Client: The target is a DUF2255 family protein from unclassified Chloroflexota: MSFPPATLALLDRTAEVDIETRSAKGAAHRVPIWVVVDGEDVFVRTYRGDKSRWYRELRAAPGALVAGSKRIGVRAVPATDRESIRRTSDAYRAKYAKSGSLNSMLRQAVLDTTLRLEPA

The starting binder is this nanobody: QVQLVETGGGLVQPGGSLRLSCTASGFTFDYYNMNWVRQAPGKGLEWLSGIFFDGSDTQYADSVKGRFTISRDNAKNTLYLQMNSLQPDDTAVYFCAKNKHDTLPSFGSVHGGIWGQGTQVTVSS

This is the structural model for those sequences.
Amino acid sequence: MSFPPATLALLDRTAEVDIETRSAKGAAHRVPIWVVVDGEDVFVRTYRGDKSRWYRELRAAPGALVAGSKRIGVRAVPATDRESIRRTSDAYRAKYAKSGSLNSMLRQAVLDTTLRLEPA
Amino acid sequence: QVQLVETGGGLVQPGGSLRLSCTASGFTFDYYNMNWVRQAPGKGLEWLSGIFFDGSDTQYADSVKGRFTISRDNAKNTLYLQMNSLQPDDTAVYFCAKNKHDTLPSFGSVHGGIWGQGTQVTVSS
Repeated sequence: MSFPPATLALLDRTAEVDIETRSAKGAAHRVPIWVVVDGEDVFVRTYRGDKSRWYRELRAAPGALVAGSKRIGVRAVPATDRESIRRTSDAYRAKYAKSGSLNSMLRQAVLDTTLRLEPA
Repeated sequence: QVQLVETGGGLVQPGGSLRLSCTASGFTFDYYNMNWVRQAPGKGLEWLSGIFFDGSDTQYADSVKGRFTISRDNAKNTLYLQMNSLQPDDTAVYFCAKNKHDTLPSFGSVHGGIWGQGTQVTVSS
């Protein structure tokens, strides 16, 4: 299953997308992240590595992306194959080319945090 | 309780150097990207520099690039700013500030963040 084209376009044009996740005890958290789109696929990373609460919670249970007024249910699939990592890095370069912090998303230490987000 | 305490300011001649320190307490220092900002008399806040939580990346405003160096010592919960080639236009109160969000790979998101009381730097001949 893939996201609607309008959803992909919204995510692609939204610089800071909120991710909503829940702890094992049900507490909800909502924080901004960088989301990228390549073709019909949606990818994310955490520049903080394993220290990210949203990353750990999203790996454990479905969450949602919030962009503007739209809430989009998602589940995370590890995407640590070479091709997914390359696609994600190229998409970050394209979307955030003017950001001085772009390199933080491209460094070796964070590549294995790459997730593909799927409709949930 | 979250606290940031800046020290190291003072009076220097043009061309001089100062090293500012910021000691943090009341939060997990190495979770947050940190920033230096300043406020000159009668002016708004100017973002100067930021450093990632682990020290792996830094960024500088054009006005200070090449003259100022940000660093941190996470074992001591301390942020530093080495200021060289100081000019009269650098006269300001200097503040360290915690980024509002720990999830974005960016600097300067200090709005709504935590600040210290600042340290005065005066550059005068």

Where do they meet?

Consultant: Numbering runs sequentially along each chain, without an antibody scheme. The binder's CDR3, from H101 to P105, lies against target strand residues V31, P32 and I33 and reaches target loop residues W34, Y47 and R48. CDR2 also packs against the target's Y47 and R48, and CDR1 meets that same arginine. All structures and outcomes here are computed, and none is confirmed by experiment.

Client: In the first round, does T103W make this nanobody a weaker binder?

Consultant: Yes, it is predicted to be far weaker. The binder's T103 sits against target V31 and W54 and hydrogen-bonds to the backbone of target P32. With tryptophan, no reliable binding pose emerges. It lacks the hydroxyl and is probably too large for the space. The starting design remains the running best.

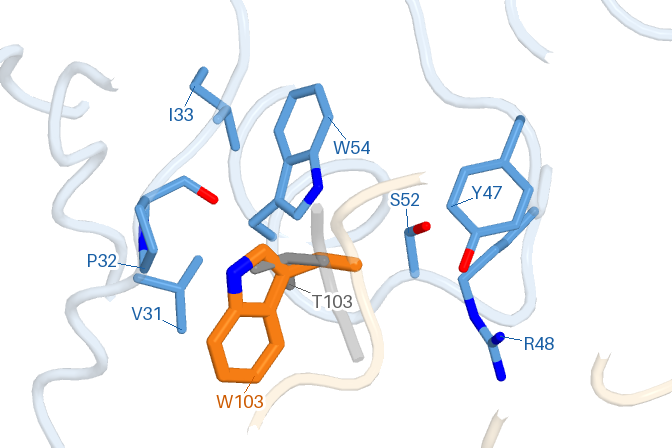
T103W is shown near target V31, P32 and W54, with the old side chain gray, the new one orange and target residues blue. These views use one predicted model apiece and draw its polar contacts as dashes; the discussion ignores those that don't recur across predictions.

Client: Hypothetically, would F53E make binding worse or better?

Consultant: Much worse, by the prediction. In CDR2, F53 rests against target Y47 and R48, whereas the glutamate variant cannot be placed with confidence. An acid near arginine sounds attractive, but it apparently cannot replace the ring's broad packing surface. F53 stays.

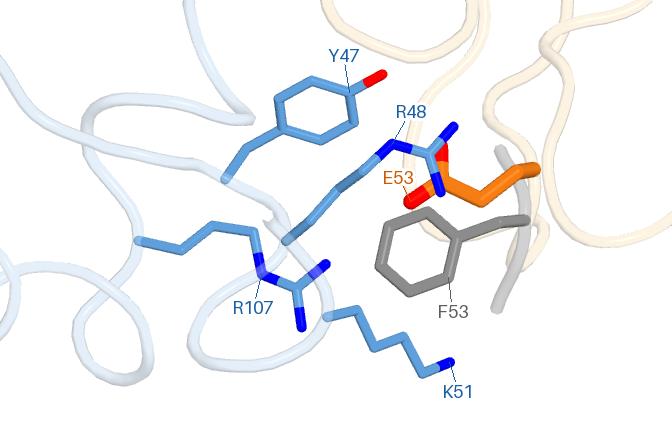
F53E is shown with target Y47, R48, K51 and R107.

Client: Could F52M boost binding to the target?

Consultant: Yes, a boost is predicted. Phenylalanine and methionine at this CDR2 position both contact target Y47 and S104, so the contacts alone don't explain it. A flexible side chain may simply fit more comfortably. F52M joins the running best.

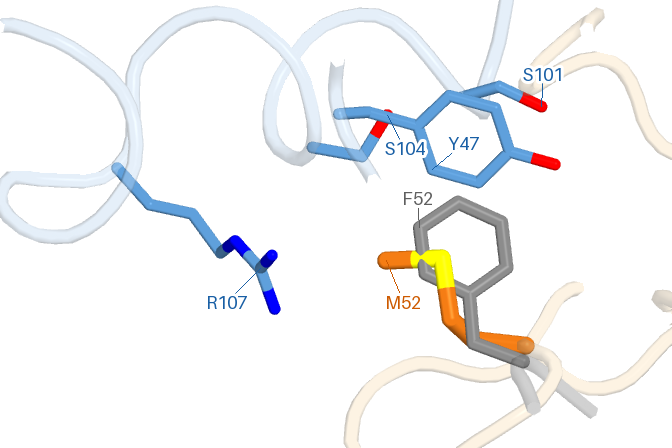
F52M is shown beside target Y47 and S104.

Client: Does P105V with S106G tend to improve or spoil binding?

Consultant: It is expected to spoil it badly. The binder's P105 nestles among target W34, Y47, S101 and M105, with a backbone hydrogen bond to that serine, while its S106 only grazes the target. The variant has no dependable pose. Losing proline and adding glycine may loosen CDR3, though neither mutation can be blamed alone. Both are dropped.

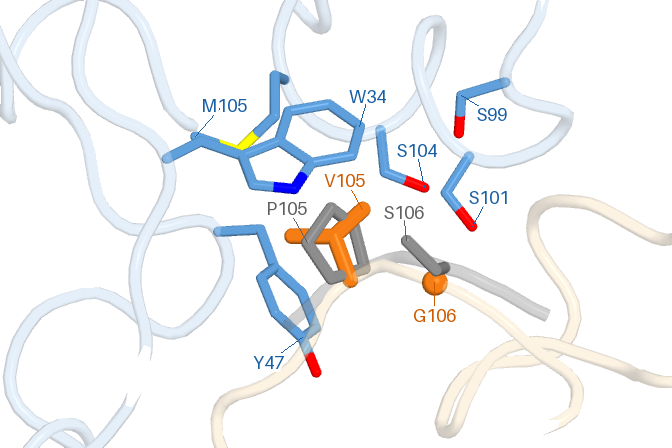
P105V and S106G are shown with target W34, Y47, S101 and M105.

Client: In your view, does L104P with S106D make the binder stick better?

Consultant: No, modelled binding is far worse. The binder's L104 lies against target E16, P32 and I33, and its backbone hydrogen-bonds to target Y47. No convincing complex is predicted for the pair. Proline restricts the backbone and removes its amide hydrogen, which could disrupt this arrangement, but the new charge at 106 may also contribute. Neither is kept.

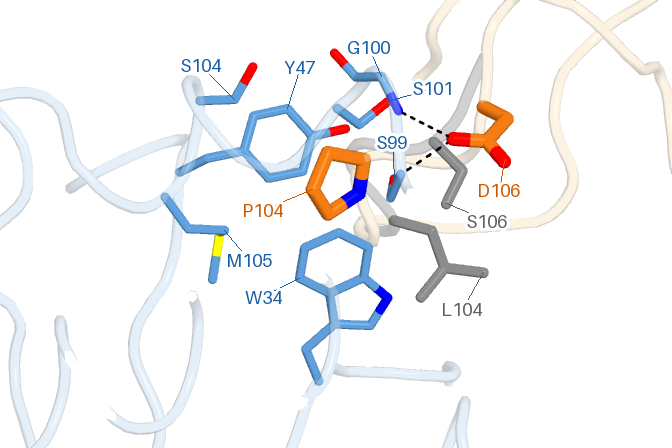
L104P and S106D are shown with target W34, Y47 and S101.

Client: Does the variant with Y31D and N99P show enhanced affinity over the running best?

Consultant: Yes, predicted affinity is enhanced. In CDR1, Y31 packs against target R48, whereas D31 forms salt bridges with target R48 and K51. Binder position 99, in CDR3, has no consistent target contact before or after. Charge pairing is a plausible reason, but proline might also help shape the loop. Both mutations carry forward alongside M52.

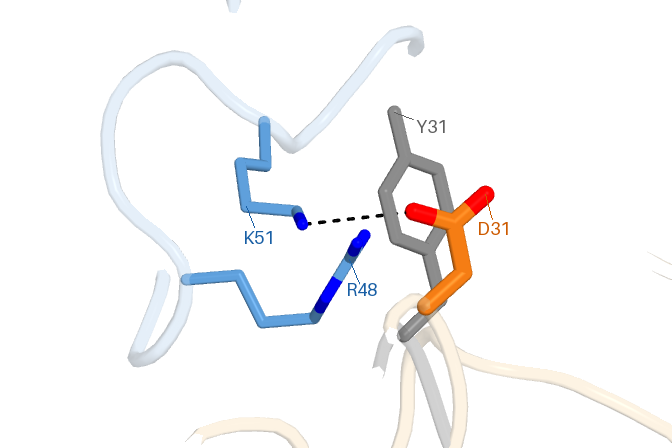
Y31D is shown beside target R48 and K51.

Client: Can you tell me whether D31W makes it a weaker binder?

Consultant: Yes, weaker in the prediction. Tryptophan leans on target R48 but gives up both salt bridges, and the binder's N33 loses its hydrogen bond to target Y47. This single mutation suggests that the basic patch prefers a negative charge to an aromatic surface. D31 stays.

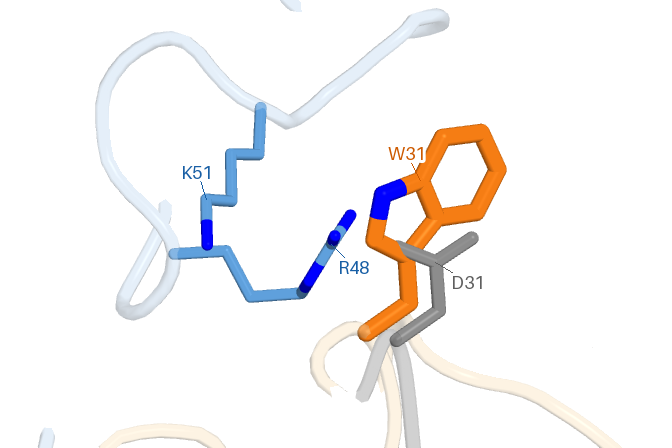
D31W is shown beside target R48 and K51.

Client: Would H101L with D102L make binding worse or better?

Consultant: Far worse, as computed. Binder position 101 still touches target P32. Binder position 102 keeps its backbone hydrogen bond to target Y47 and its packing against target R48, but loses the salt bridge to that arginine. The missing charge is a likely cause, although the pair doesn't isolate it. New contacts from binder P105 and F107 to target S101 don't compensate, and the pair is set aside.

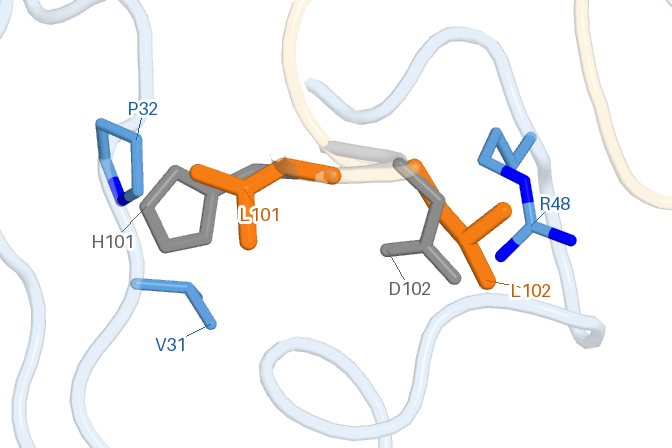
H101L and D102L are shown with target V31, P32 and R48.

Client: Could Q59M with P105A strengthen binding?

Consultant: No, it is predicted to reduce binding sharply. In CDR2, M59 touches target G100 and S101 but lacks Q59's hydrogen bond to the G100 backbone. The binder's A105 leaves proline's place by target W34, Y47 and M105 and sits against target E16, P32 and I33, previously the partners of binder L104. That suggests CDR3 slips out of position. The running best is unchanged.

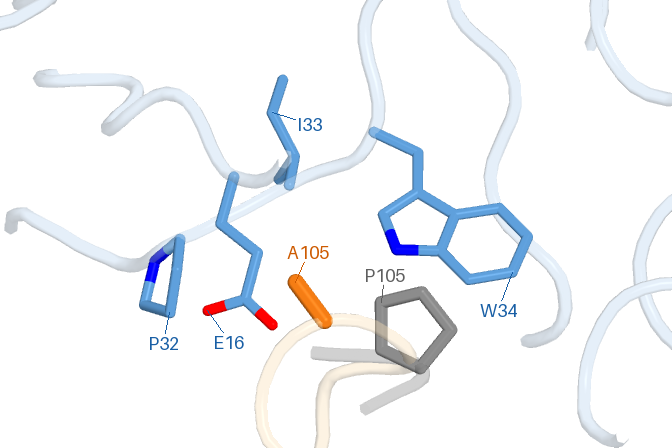
P105A is shown with target E16, P32, I33 and W34, with the old binder laid onto the new pose.

Client: Does Q59Y with T103F tend to improve binding or spoil it?

Consultant: It spoils predicted binding severely. The binder's Y59 only brushes target G100 and S104. Its F103 contacts target V31 and P32 but loses threonine's hydrogen bond and the contact with target W54. Nearby, binder L104 loses its backbone bond to target Y47 and takes over target W34 from binder P105. Bulk at 103 may displace the loop, consistent with T103W, though Q59Y could share the blame. Neither carries forward.

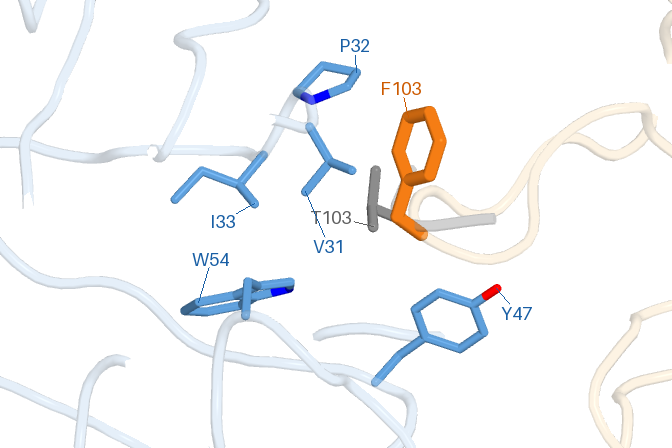
T103F is shown with target V31, P32, Y47 and W54.

Client: Does D30S with P105G make the binder stick better?

Consultant: No, binding is expected to be much worse. D30 in CDR1 only skims target K51, while binder P105 is well seated against target W34, Y47 and M105. The variant yields no trustworthy pose. I suspect glycine, which removes both the ring's packing and its rigidity, but the effects aren't separated. Both are discarded.

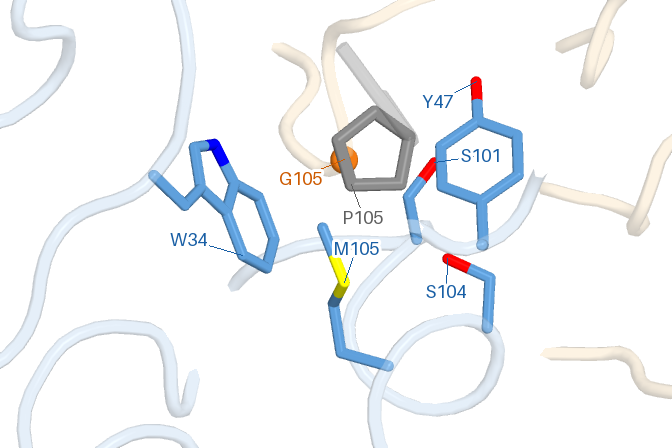
P105G is shown with target W34, Y47 and M105.

Client: Does D31W with P105I show higher affinity than the running best?

Consultant: No, predicted affinity is greatly diminished. The binder's W31 again trades salt bridges for packing against target R48. Its I105 keeps proline's partners, but binder D102, T103 and L104 lose packing against target R48, W54 and E16, respectively. Since D31W alone costs less, isoleucine probably adds harm by disturbing its neighbours. The running best stands.

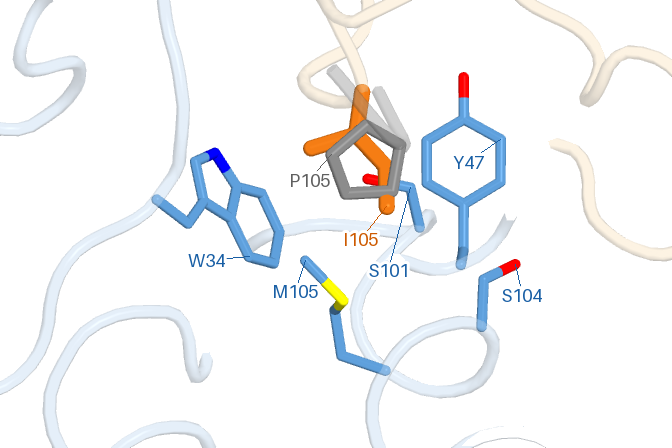
P105I is shown with target W34, Y47, S101 and M105.

Client: I wonder whether D31Q with P105F makes a weaker binder.

Consultant: Yes, a far weaker one as modelled. There is no reliable pose from which to read new contacts. Glutamine lacks the charge that pairs with target R48 and K51, and phenylalanine may overfill proline's place, so either could contribute. The binder keeps D31 and P105.

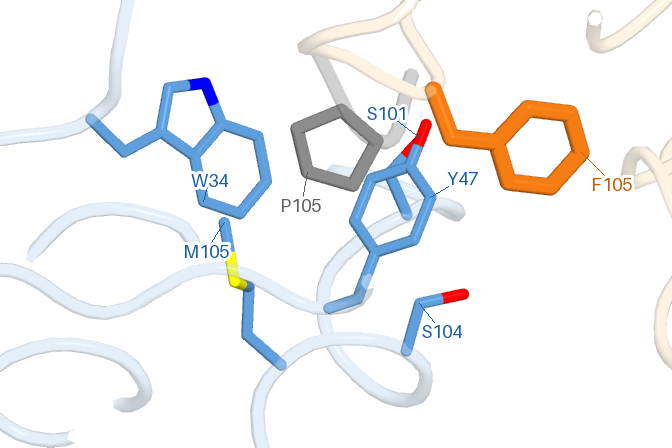
P105F is shown with target W34, Y47 and M105.

Client: Would S56E with F107Q be worse or better for binding?

Consultant: Worse, according to the prediction. Position 56 in CDR2 hardly reaches target R107 as either serine or glutamate, so the added charge gains no salt bridge. In CDR3, F107 packs against target S101, which Q107 merely grazes. Binder M52 gains contact with target R107, but binder N33 loses its hydrogen bond to target Y47. The losses may outweigh that gain, and neither mutation stays.

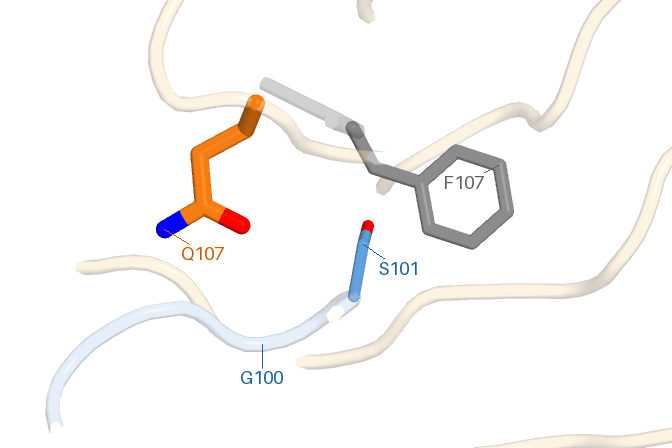
F107Q is shown beside target G100 and S101.

Client: Could M52L with L104V boost binding?

Consultant: Yes, it is predicted to. The binder's L52 contacts target Y47 and S104, where M52 in the running best contacts only Y47. Its V104 keeps leucine's packing and backbone hydrogen bond while adding target W34. Elsewhere, binder D57 gains a hydrogen bond to target S101, and binder D102 loses packing against target R48 but keeps the salt bridge. The shorter valine may let CDR3 settle better, though the credit belongs to the pair. Both are kept.

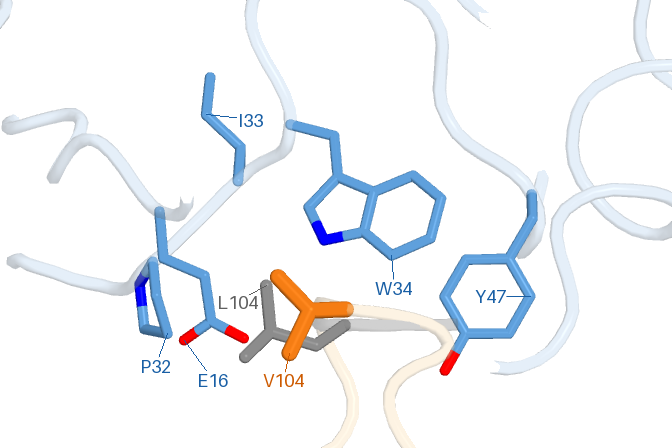
L104V is shown with target E16, P32, I33, W34 and Y47.

Client: Which design is best overall?

Consultant: The one carrying Y31D, F52L, N99P and L104V relative to the start. It is predicted to bind far better than the starting design, with a confidently modelled interface: QVQLVETGGGLVQPGGSLRLSCTASGFTFDDYNMNWVRQAPGKGLEWLSGILFDGSDTQYADSVKGRFTISRDNAKNTLYLQMNSLQPDDTAVYFCAKPKHDTVPSFGSVHGGIWGQGTQVTVSS

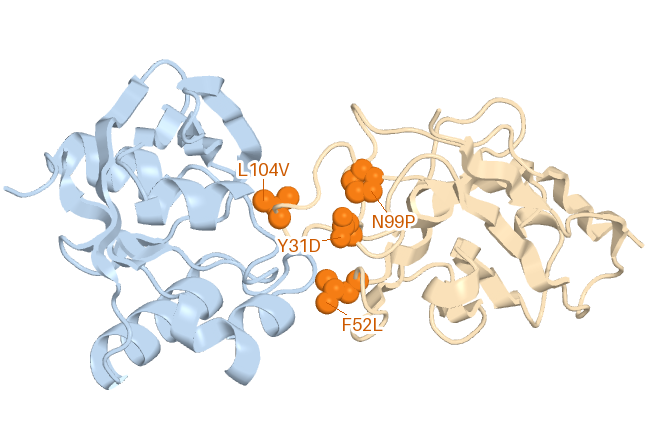
The whole complex is shown with the target pale blue, the binder pale orange and the side chains that differ from the start as orange spheres.

Client: What does this target want from a binder?

Consultant: The predictions favor a closely fitted CDR3. That means an acid at 102 for target R48, a small hydrogen-bonding threonine at 103 beside the target strand, a compact hydrophobic residue at 104, and proline at 105 against target W34, Y47 and M105. Every variant replacing that proline fares far worse, although each also carries another mutation. The backbones of binder positions 102 and 104 should stay placed to hydrogen-bond with target Y47.

Around that core, the predictions favor an acid at binder position 31 facing target R48 and K51, a nonaromatic hydrophobic residue at 52, and phenylalanine at 53 and probably 107. They argue against large rings at 103, swapping the salt-bridging acids for hydrophobic residues, and mutations likely to loosen or reshape CDR3.